Researcher: A tryptophan on a helix near the target's N-terminus stands out at this site. The target is the flagellar peptidoglycan hydrolase FlgJ from Alphaproteobacteria, and the binder is a 64-residue, two-helix minibinder.

Target: MNPTGIRESWQAAAQSGVGVAIQQAAARTGVDFSYLLGQARIESGFDPNARARTSSATGLFQFIEQTWLATVQQHGDKHGLGWAAGAIKQGANGRYHVADPAMRKAILDMRKDPQAASAMAAEFAADNQNYLENSLGRPMESVDLYLAHFLGAGGAQKFLSAHDANPNAPAASILPAAARANRSIFYGKNGAARSFAEIRERFAAKLGGSSMPLPSPAARDYPQVQMALQETAPKVAGPSPQYARLAYLMLAQLGG

Starting binder: MTIDELFEEFEQQLFKEMLRTIKKLREVAKEKGATKEEYLEAFEELQEFYAKQFAELREHRRNA

Folding the sequences together gives this model.
């Protein structure tokens, strides 16, 4: 039914898309779509080839090398990256290594693959969400995951624990080391110390402002759910009317 | 920026990706000498795939 192989060509092109990648990552992991969307926008503006000038951060989600290697080692098998996961070893110092330099380069370059980057970003967010929920005993919001991205899971735990205890306390007085490292976050104009609530609100504004509690990402069998959706895809509304008209015009130009 | 603006930007991104994918289908169909029937069948499948993606995006927006 497809002797020229043209079906595979458009399917491959679709799978390289940022939009498809982020939607599939959310579906596979149960991580909040709005969070992943906001994160990708902040980190790269949806550019899968983005490269930071001052760090190793690369791709749609701006993974630095050690975070990427760790995440792929832990989760790559579930997302078609078993070849990469098997090549990554954790040394005695806790750092992740790949013995073969060509293999190392291939694995790190996958940060520019929208599918791989989105899947790993979702898994990393799920790990952070599970850690914080277990540690703090409450559901997380998108801003809490963004704080974990910025401060690390441990730093976010300390911040949010103190925030929950006294949201109006000056954060610098409770977290002086973090305040010294991040003065523009912890202090406002004229050097006034910001409260935990004020800092959290500033992060929420960057992300997109959602304050809804997130569903747990601990749901199992995400690949099976995604496969079932693909196999039984419902008849659903197409693009918005404005985009539907443009797509129809493109069809007419191509052969309608 | 608002959550609605974020979703609008992403919808535009997804639409641009759909147009790129349509262009790729056209280019390969011409290069490979696909019949009109083969092209239209593949295009219908492509349309159905993206209809699903846009519907999922709208669902996420409603739940955001």
């Amino acid at each position: 039914m497809n002797p020229t192989g043209i079906r595979e060509s458009w399917q491959a092109a679709a799978q390289s898309g940022v939009g498809v990648a982020i939607q599939q990552a959310a579906a596979r992991t149960g991580v909040d779509f709005s969070y992943l969307l906001g994160q990708a926008r902040i980190e790269s503006g949806f550019d899968p080839n983005a490269r930071a000038r001052t760090s190793s951060a690369t791709g749609l989600f701006q993974f630095i090398e050690q975070t990427w290697l760790a995440t792929v080692q832990q989760h790559g098998d579930k997302h078609g990256l078993g070849w990469a996961a098997g090549a990554i070893k954790q040394g005695a110092n806790g750092r992740y290594h790949v013995a073969d330099p060509a293999m190392r380069k291939a694995i790190l370059d996958m940060r520019k693959d929208p599918q791989a980057a989105s899947a790993m970003a979702a898994e990393f967010a799920a790990d952070n969400q599970n850690y914080l929920e277990n540690s703090l005993g409450r559901p997380m919001e998108s801003v809490d995951l963004y704080l974990a991205h910025f401060l690390g899971a441990g730093g976010a735990q300390k911040f949010l624990s103190a925030h929950d205890a006294n949201p109006n306390a000056p954060a610098a007085s409770i977290l002086p080391a973090a305040a010294r490292a991040n003065r523009s976050i912890f202090y406002g104009k004229n050097g006034a110390a910001r409260s935990f609530a004020e800092i959290r609100e500033r992060f929420a504004a960057k992300l997109g402002g959602s304050s809804m509690p997130l569903p747990s990402p601990a749901a199992r069998d995400y690949p099976q759910v995604q496969m079932a959706l693909q196999e039984t895809a419902p008849k659903v509304a197409g693009p918005s009317p404005q985009y539907a008209r443009l797509a129809y015009l493109m069809l007419a130009q191509l052969g309608g | 920026m608002t959550i609605d603006e974020l979703f609008e930007e992403f919808e535009q991104q997804l639409f641009k990706e759909m147009l790129r994918t349509i262009k790729k289908l056209r280019e390969v169909a011409k290069e490979k000498g696909a019949t009109k029937e083969e092209y239209l069948e593949a295009f219908e499948e492509l349309q159905e795939f993206y209809a699903k993606q846009f519907a999922e995006l709208r669902e996420h927006r409603r739940n955001a």

Modeller: That is the target's Trp10, which lies against both binder helices. All structures and outcomes here are computed rather than measured, so they may be mistaken. Each variant is compared with the template, the best design so far.

Researcher: With methionine in place of the binder's Leu19 and arginine in place of Glu38, does it hold on any differently?

Modeller: Yes, it is predicted to lose much of its hold. In the template, Leu19 in the first helix meets the target's Met250, and Glu38 in the second meets its Pro3. The variant cannot be placed reliably, so neither mutation can be singled out.

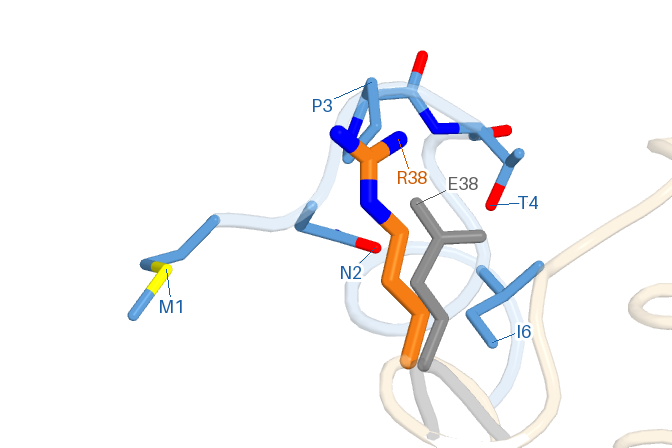
Arginine in place of Glu38, overlaid on the template's pose near target Pro3, with the old side chain gray, the new one orange and target residues blue. Only one of the repeated predictions is pictured each time, with dashes for its possible hydrogen bonds; a bond that most other predictions lack is treated as absent in the text.

Researcher: Is binding preserved with isoleucine in place of Ala34 and tryptophan in place of His60?

Modeller: No, predicted binding falls sharply. Ala34, in the connecting loop, rests on the target's Ile6, and His60 on its Phe33. Both replacements are bulkier and might crowd those spots, but there is no dependable pose to confirm it.

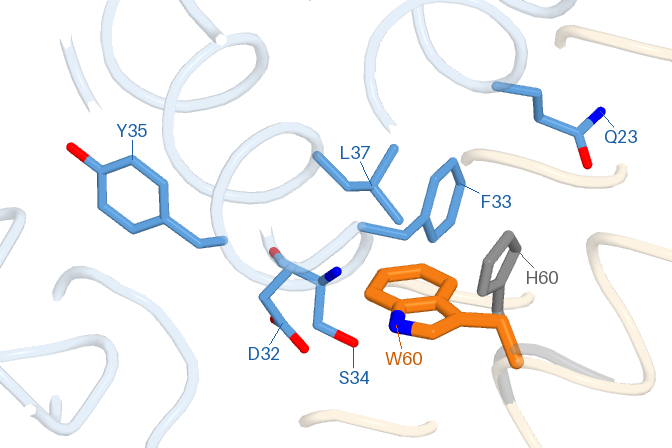
Tryptophan in place of His60, overlaid on the template's pose near target Phe33.

Researcher: Suppose the template acquires tyrosine in place of Thr21 and isoleucine in place of Phe49. Which way would binding move?

Modeller: Far downward, the predictions say. From opposite helices, both original residues touch the target's Trp10 and Ala14, and Phe49 also reaches its Val20. Adding one ring and removing another may spoil that fit, though the variant's position is too uncertain to tell.

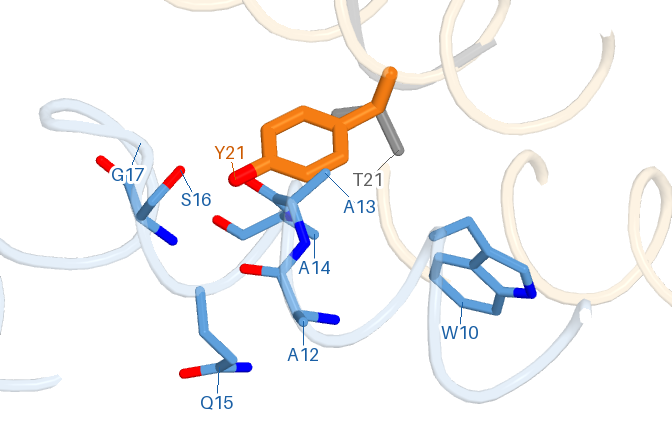
Tyrosine in place of Thr21, overlaid on the template's pose near target Trp10 and Ala14.

Researcher: Is the binder improved by tryptophan in place of Leu46 and tyrosine in place of Ala55?

Modeller: It appears not; modelled binding is much worse. Position 46 still meets the target's Trp10, and Tyr55 reaches its Pro234, where alanine only grazed Val236 and Ala237. But the binder shifts, and its Thr21, Lys24 and Lys32 leave the target's Trp10, Ala13 and Thr4, respectively. Either large ring could be responsible.

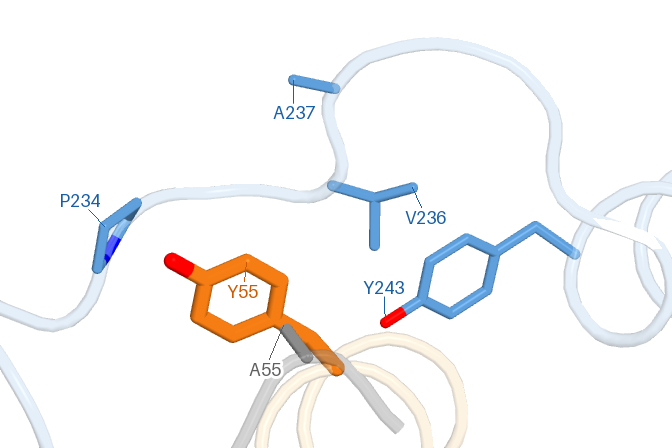
Tyrosine in place of Ala55, with target Pro234, Val236 and Ala237.

Researcher: Does aspartate in place of Glu17 strengthen or weaken binding?

Modeller: Neither; predicted binding stays about the same. The shorter acid gives up packing against the target's Val18 but keeps hydrogen bonds to the backbone of its Val18 and Gly19. Either carboxylate seems able to reach those backbone NH groups.

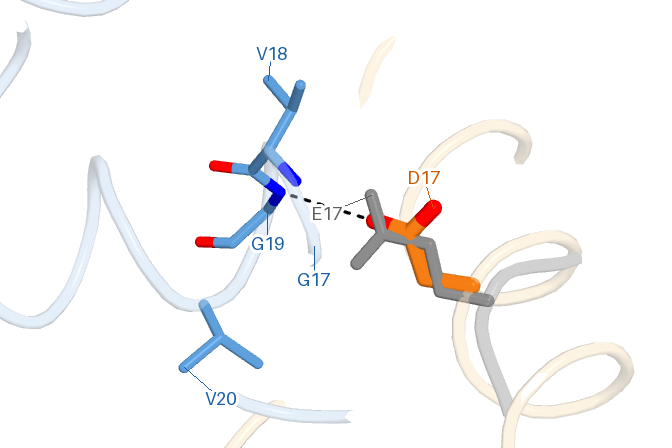
Aspartate in place of Glu17, with target Gly17 through Val20.

Researcher: Does glutamine in place of Glu56 change the binder's grip?

Modeller: Not really, in the model. Both side chains merely brush the target's Gln23, so the charge probably matters little.

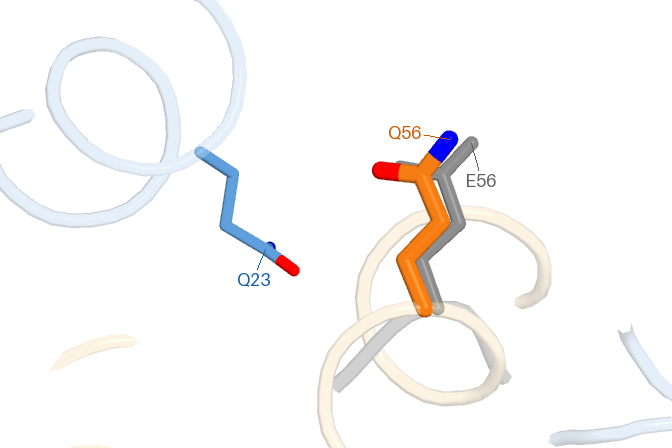
Glutamine in place of Glu56, with target Gln23.

Researcher: Is binding preserved with tryptophan in place of Arg26?

Modeller: Yes, essentially, as predicted. Arginine touches the target's Leu254, and tryptophan spreads onto its Met250 and Gln253 too. Meanwhile, the binder's Arg58 loses a hydrogen bond to the backbone of target Gly238. The broader contact brings no net gain.

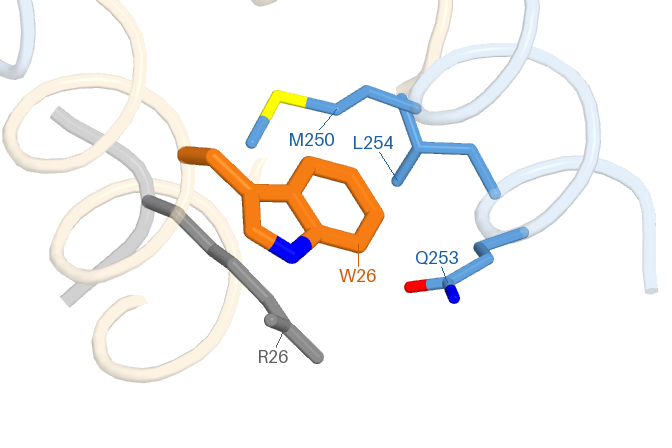
Tryptophan in place of Arg26, with target Met250, Gln253 and Leu254.

Researcher: Where would binding go with methionine in place of Leu57, late in the second helix?

Modeller: Upward, by prediction, and this variant becomes the template. The backbone hydrogen bond to the target's Gln23 stays, but packing against its Phe33 goes, and the binder's Phe7 and Phe10 shed some contacts too. A flexible, unbranched side chain may settle more easily, but the contacts don't explain the gain.

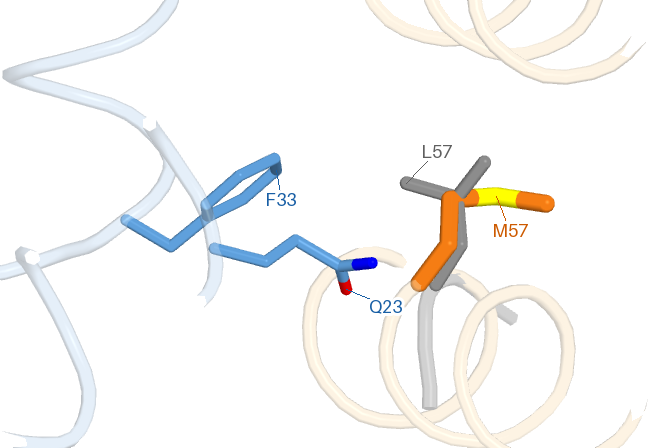
Methionine in place of Leu57, with target Gln23 and Phe33.

Researcher: Do alanine in place of Phe10 and glutamine in place of Glu56 improve the binder?

Modeller: Apparently not; computed binding is far weaker. The phenylalanine spans the target's Gly19, Gln23, Phe33 and Leu37, whereas alanine reaches only Leu37. The pose moves, the binder's Leu14 leaves Gly19, and position 56 loosens from Gln23. Since the glutamine alone was neutral on the earlier template, losing the ring is the likelier cause.

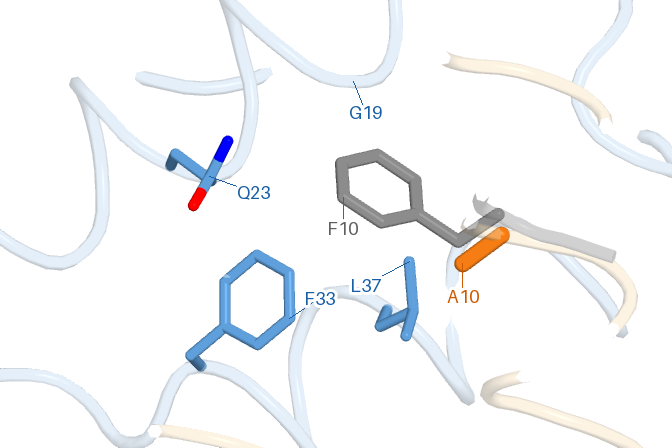
Alanine in place of Phe10, with target Gly19, Gln23, Phe33 and Leu37.

Researcher: Does glycine in place of Ile22 strengthen binding or weaken it?

Modeller: It is predicted to weaken it. Isoleucine lies against the target's Met250, while glycine scarcely reaches its Leu251. Glycine removes hydrophobic surface and tends to destabilize a helix, and either effect could contribute.

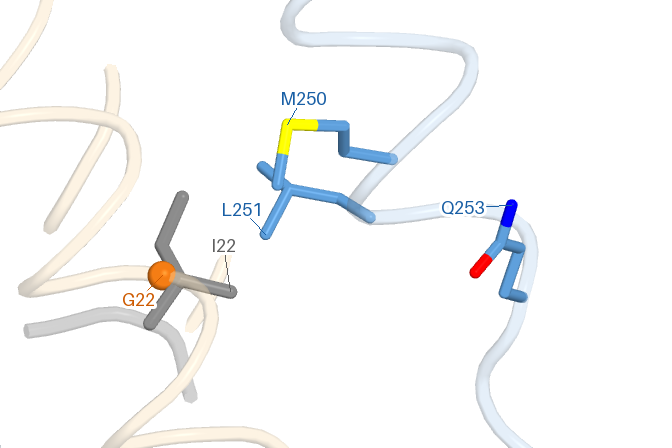
Glycine in place of Ile22, with target Met250, Leu251 and Gln253.

Researcher: With aspartate in place of Glu17 and glutamine in place of Lys52, is the hold any different?

Modeller: Not really; the prediction is much as before. Aspartate again keeps the backbone hydrogen bonds. Position 52 trades contact with the target's Gln230 for packing and a hydrogen bond with its Gln226, apparently an even exchange.

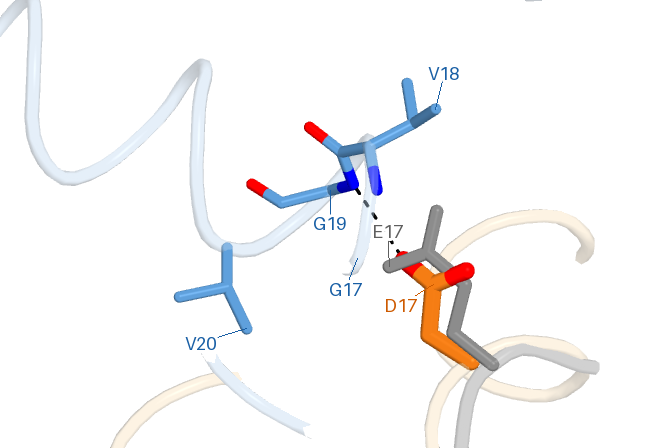
Aspartate in place of Glu17, with target Gly17 through Val20.

Researcher: Is binding preserved with tyrosine in place of Ala29 and phenylalanine in place of Leu46?

Modeller: No, it is predicted to be reduced. Position 29 only skims the target's Ile6 either way, while the new phenylalanine keeps target Trp10 and adds Met250. The contacts don't account for the loss. Both variants with a ring at position 46 fare worse, which suggests crowding, but each carries another mutation.

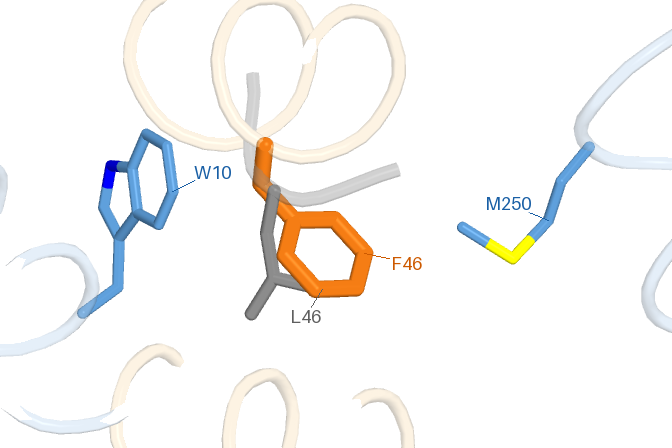
Phenylalanine in place of the binder's Leu46, with target Trp10 and Met250.

Researcher: If the template takes alanine in place of Arg26 and methionine in place of Leu46, where does binding move?

Modeller: Probably nowhere; the prediction stays flat, although the pose shifts. Alanine drops arginine's faint contact with the target's Gln253 and Leu254, and methionine stays on its Trp10. Position 26 seems permissive, and a flexible aliphatic chain appears acceptable at 46.

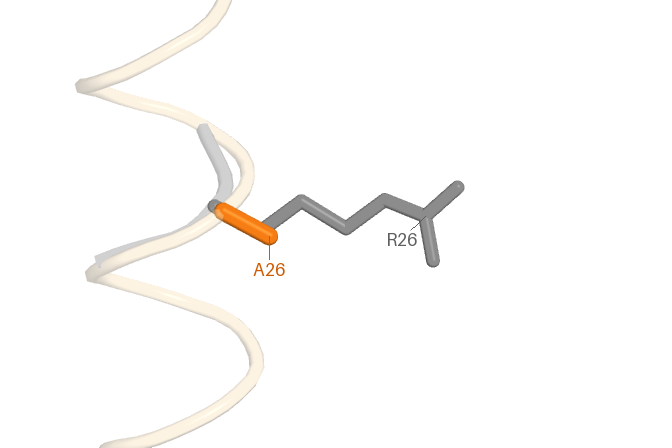
Alanine in place of Arg26, with the template overlaid on the variant's pose and no target residue near enough to draw.

Researcher: Is the binder improved by aspartate in place of Glu8 and isoleucine in place of Gln13?

Modeller: It appears so in the predictions, and both join Met57 in the template. Neither acid at position 8 makes lasting contact with the target. Gln13 only grazes the target's Val18, Gly19 and Phe46, whereas isoleucine settles against that Phe46, which the binder's Glu9 now touches too. Covering an aromatic ring with a nonpolar side chain is a plausible reason, though no variant separates the two mutations.

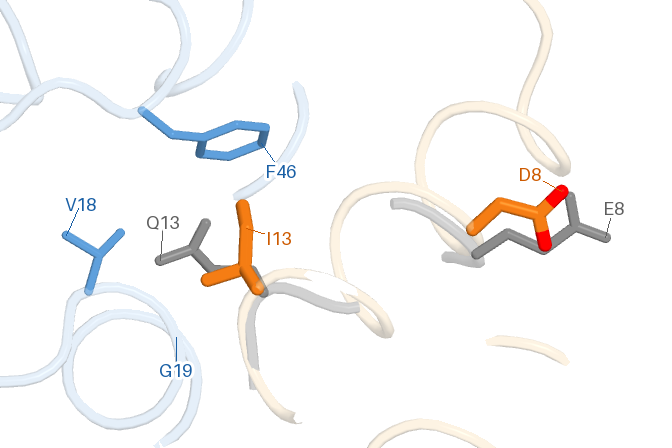
Isoleucine in place of Gln13 and aspartate in place of Glu8, with target Val18, Gly19 and Phe46.

Researcher: Does methionine in place of Phe43 strengthen or weaken binding?

Modeller: Neither, according to the model. In this template, position 43 has no persistent contact with the target, and methionine adds none.

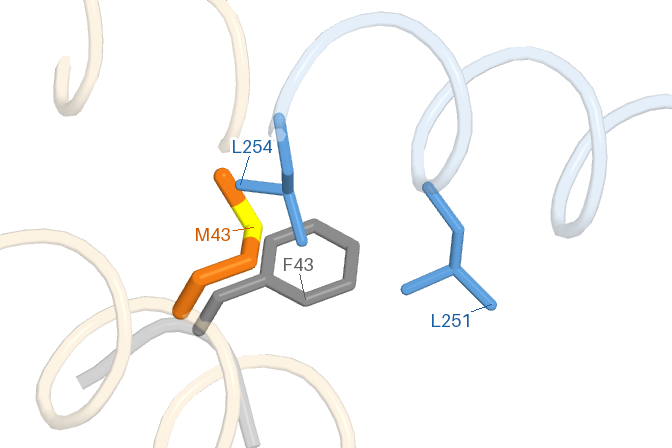
Methionine in place of Phe43, with target Leu251 and Leu254.

Researcher: Does valine in place of Glu9 alter the hold?

Modeller: Not really; predicted binding is about level. The salt bridge to the target's Arg41 disappears, while contact with its Phe46 remains. That charge pair seems dispensable, perhaps because water competes for it.

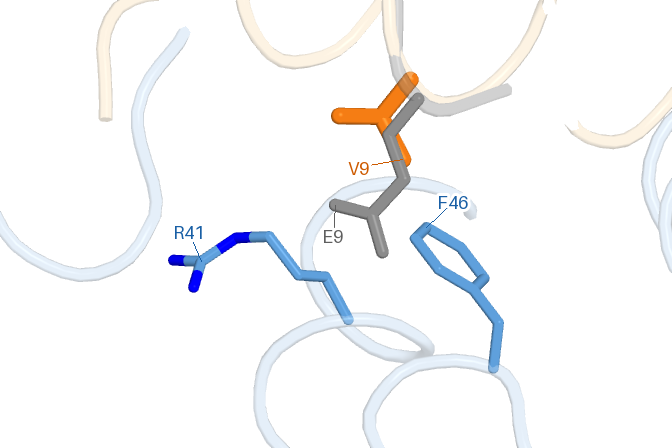
Valine in place of Glu9, with target Arg41 and Phe46.

Researcher: Is binding preserved with tyrosine in place of His60?

Modeller: Yes, it is expected to be essentially preserved. Either ring rests on the target's Phe33. The binder's Glu56 gains a hydrogen bond to target Gln23, while its Gln53 and Met57 each lose one.

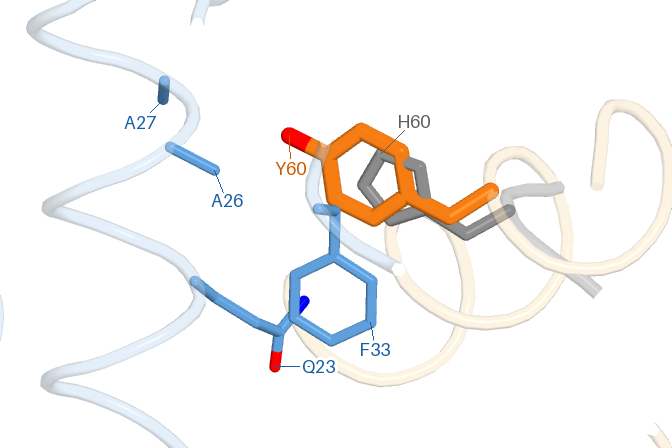
Tyrosine in place of His60, with target Gln23 and Phe33.

Researcher: Which design is best overall?

Modeller: The template carrying Asp8, Ile13 and Met57. It is predicted to bind far better than the starting design, with a confidently modelled interface.

Final binder: MTIDELFDEFEQILFKEMLRTIKKLREVAKEKGATKEEYLEAFEELQEFYAKQFAEMREHRRNA

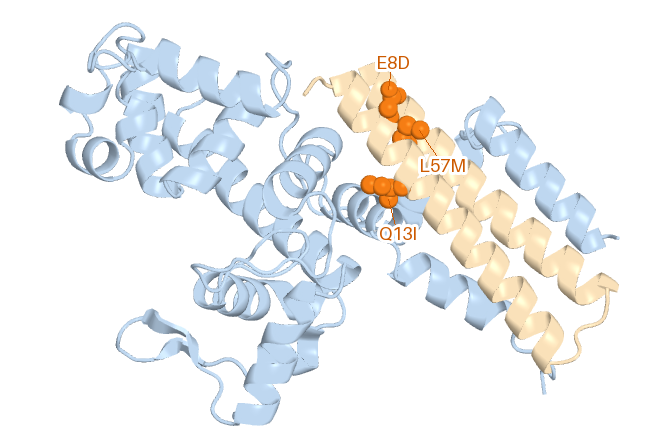
The final complex, with the target pale blue, the binder pale orange and side chains that differ from the start as orange spheres.

Researcher: What does this target want from a binder?

Modeller: The predictions favor nonpolar side chains that fit closely. The target's Trp10 is surrounded by the binder's Thr21, Leu25, Leu46 and Phe49, with methionine also tolerated at 46. A phenylalanine at binder position 10 covers the patch around target Phe33 and Leu37. Isoleucine is favored at 22 over glycine, methionine at 57 over leucine, and probably isoleucine at 13, against target Phe46. Either acid at 17 can bond to the backbone of target Val18 and Gly19. Binder positions 9, 26, 43 and 56 tolerate the changes tried.

The predictions argue against stripping the side chains at binder positions 10 and 22. Less certainly, since those mutations come in pairs, they disfavor new aromatic rings at 21 and 46, beside the target's Trp10.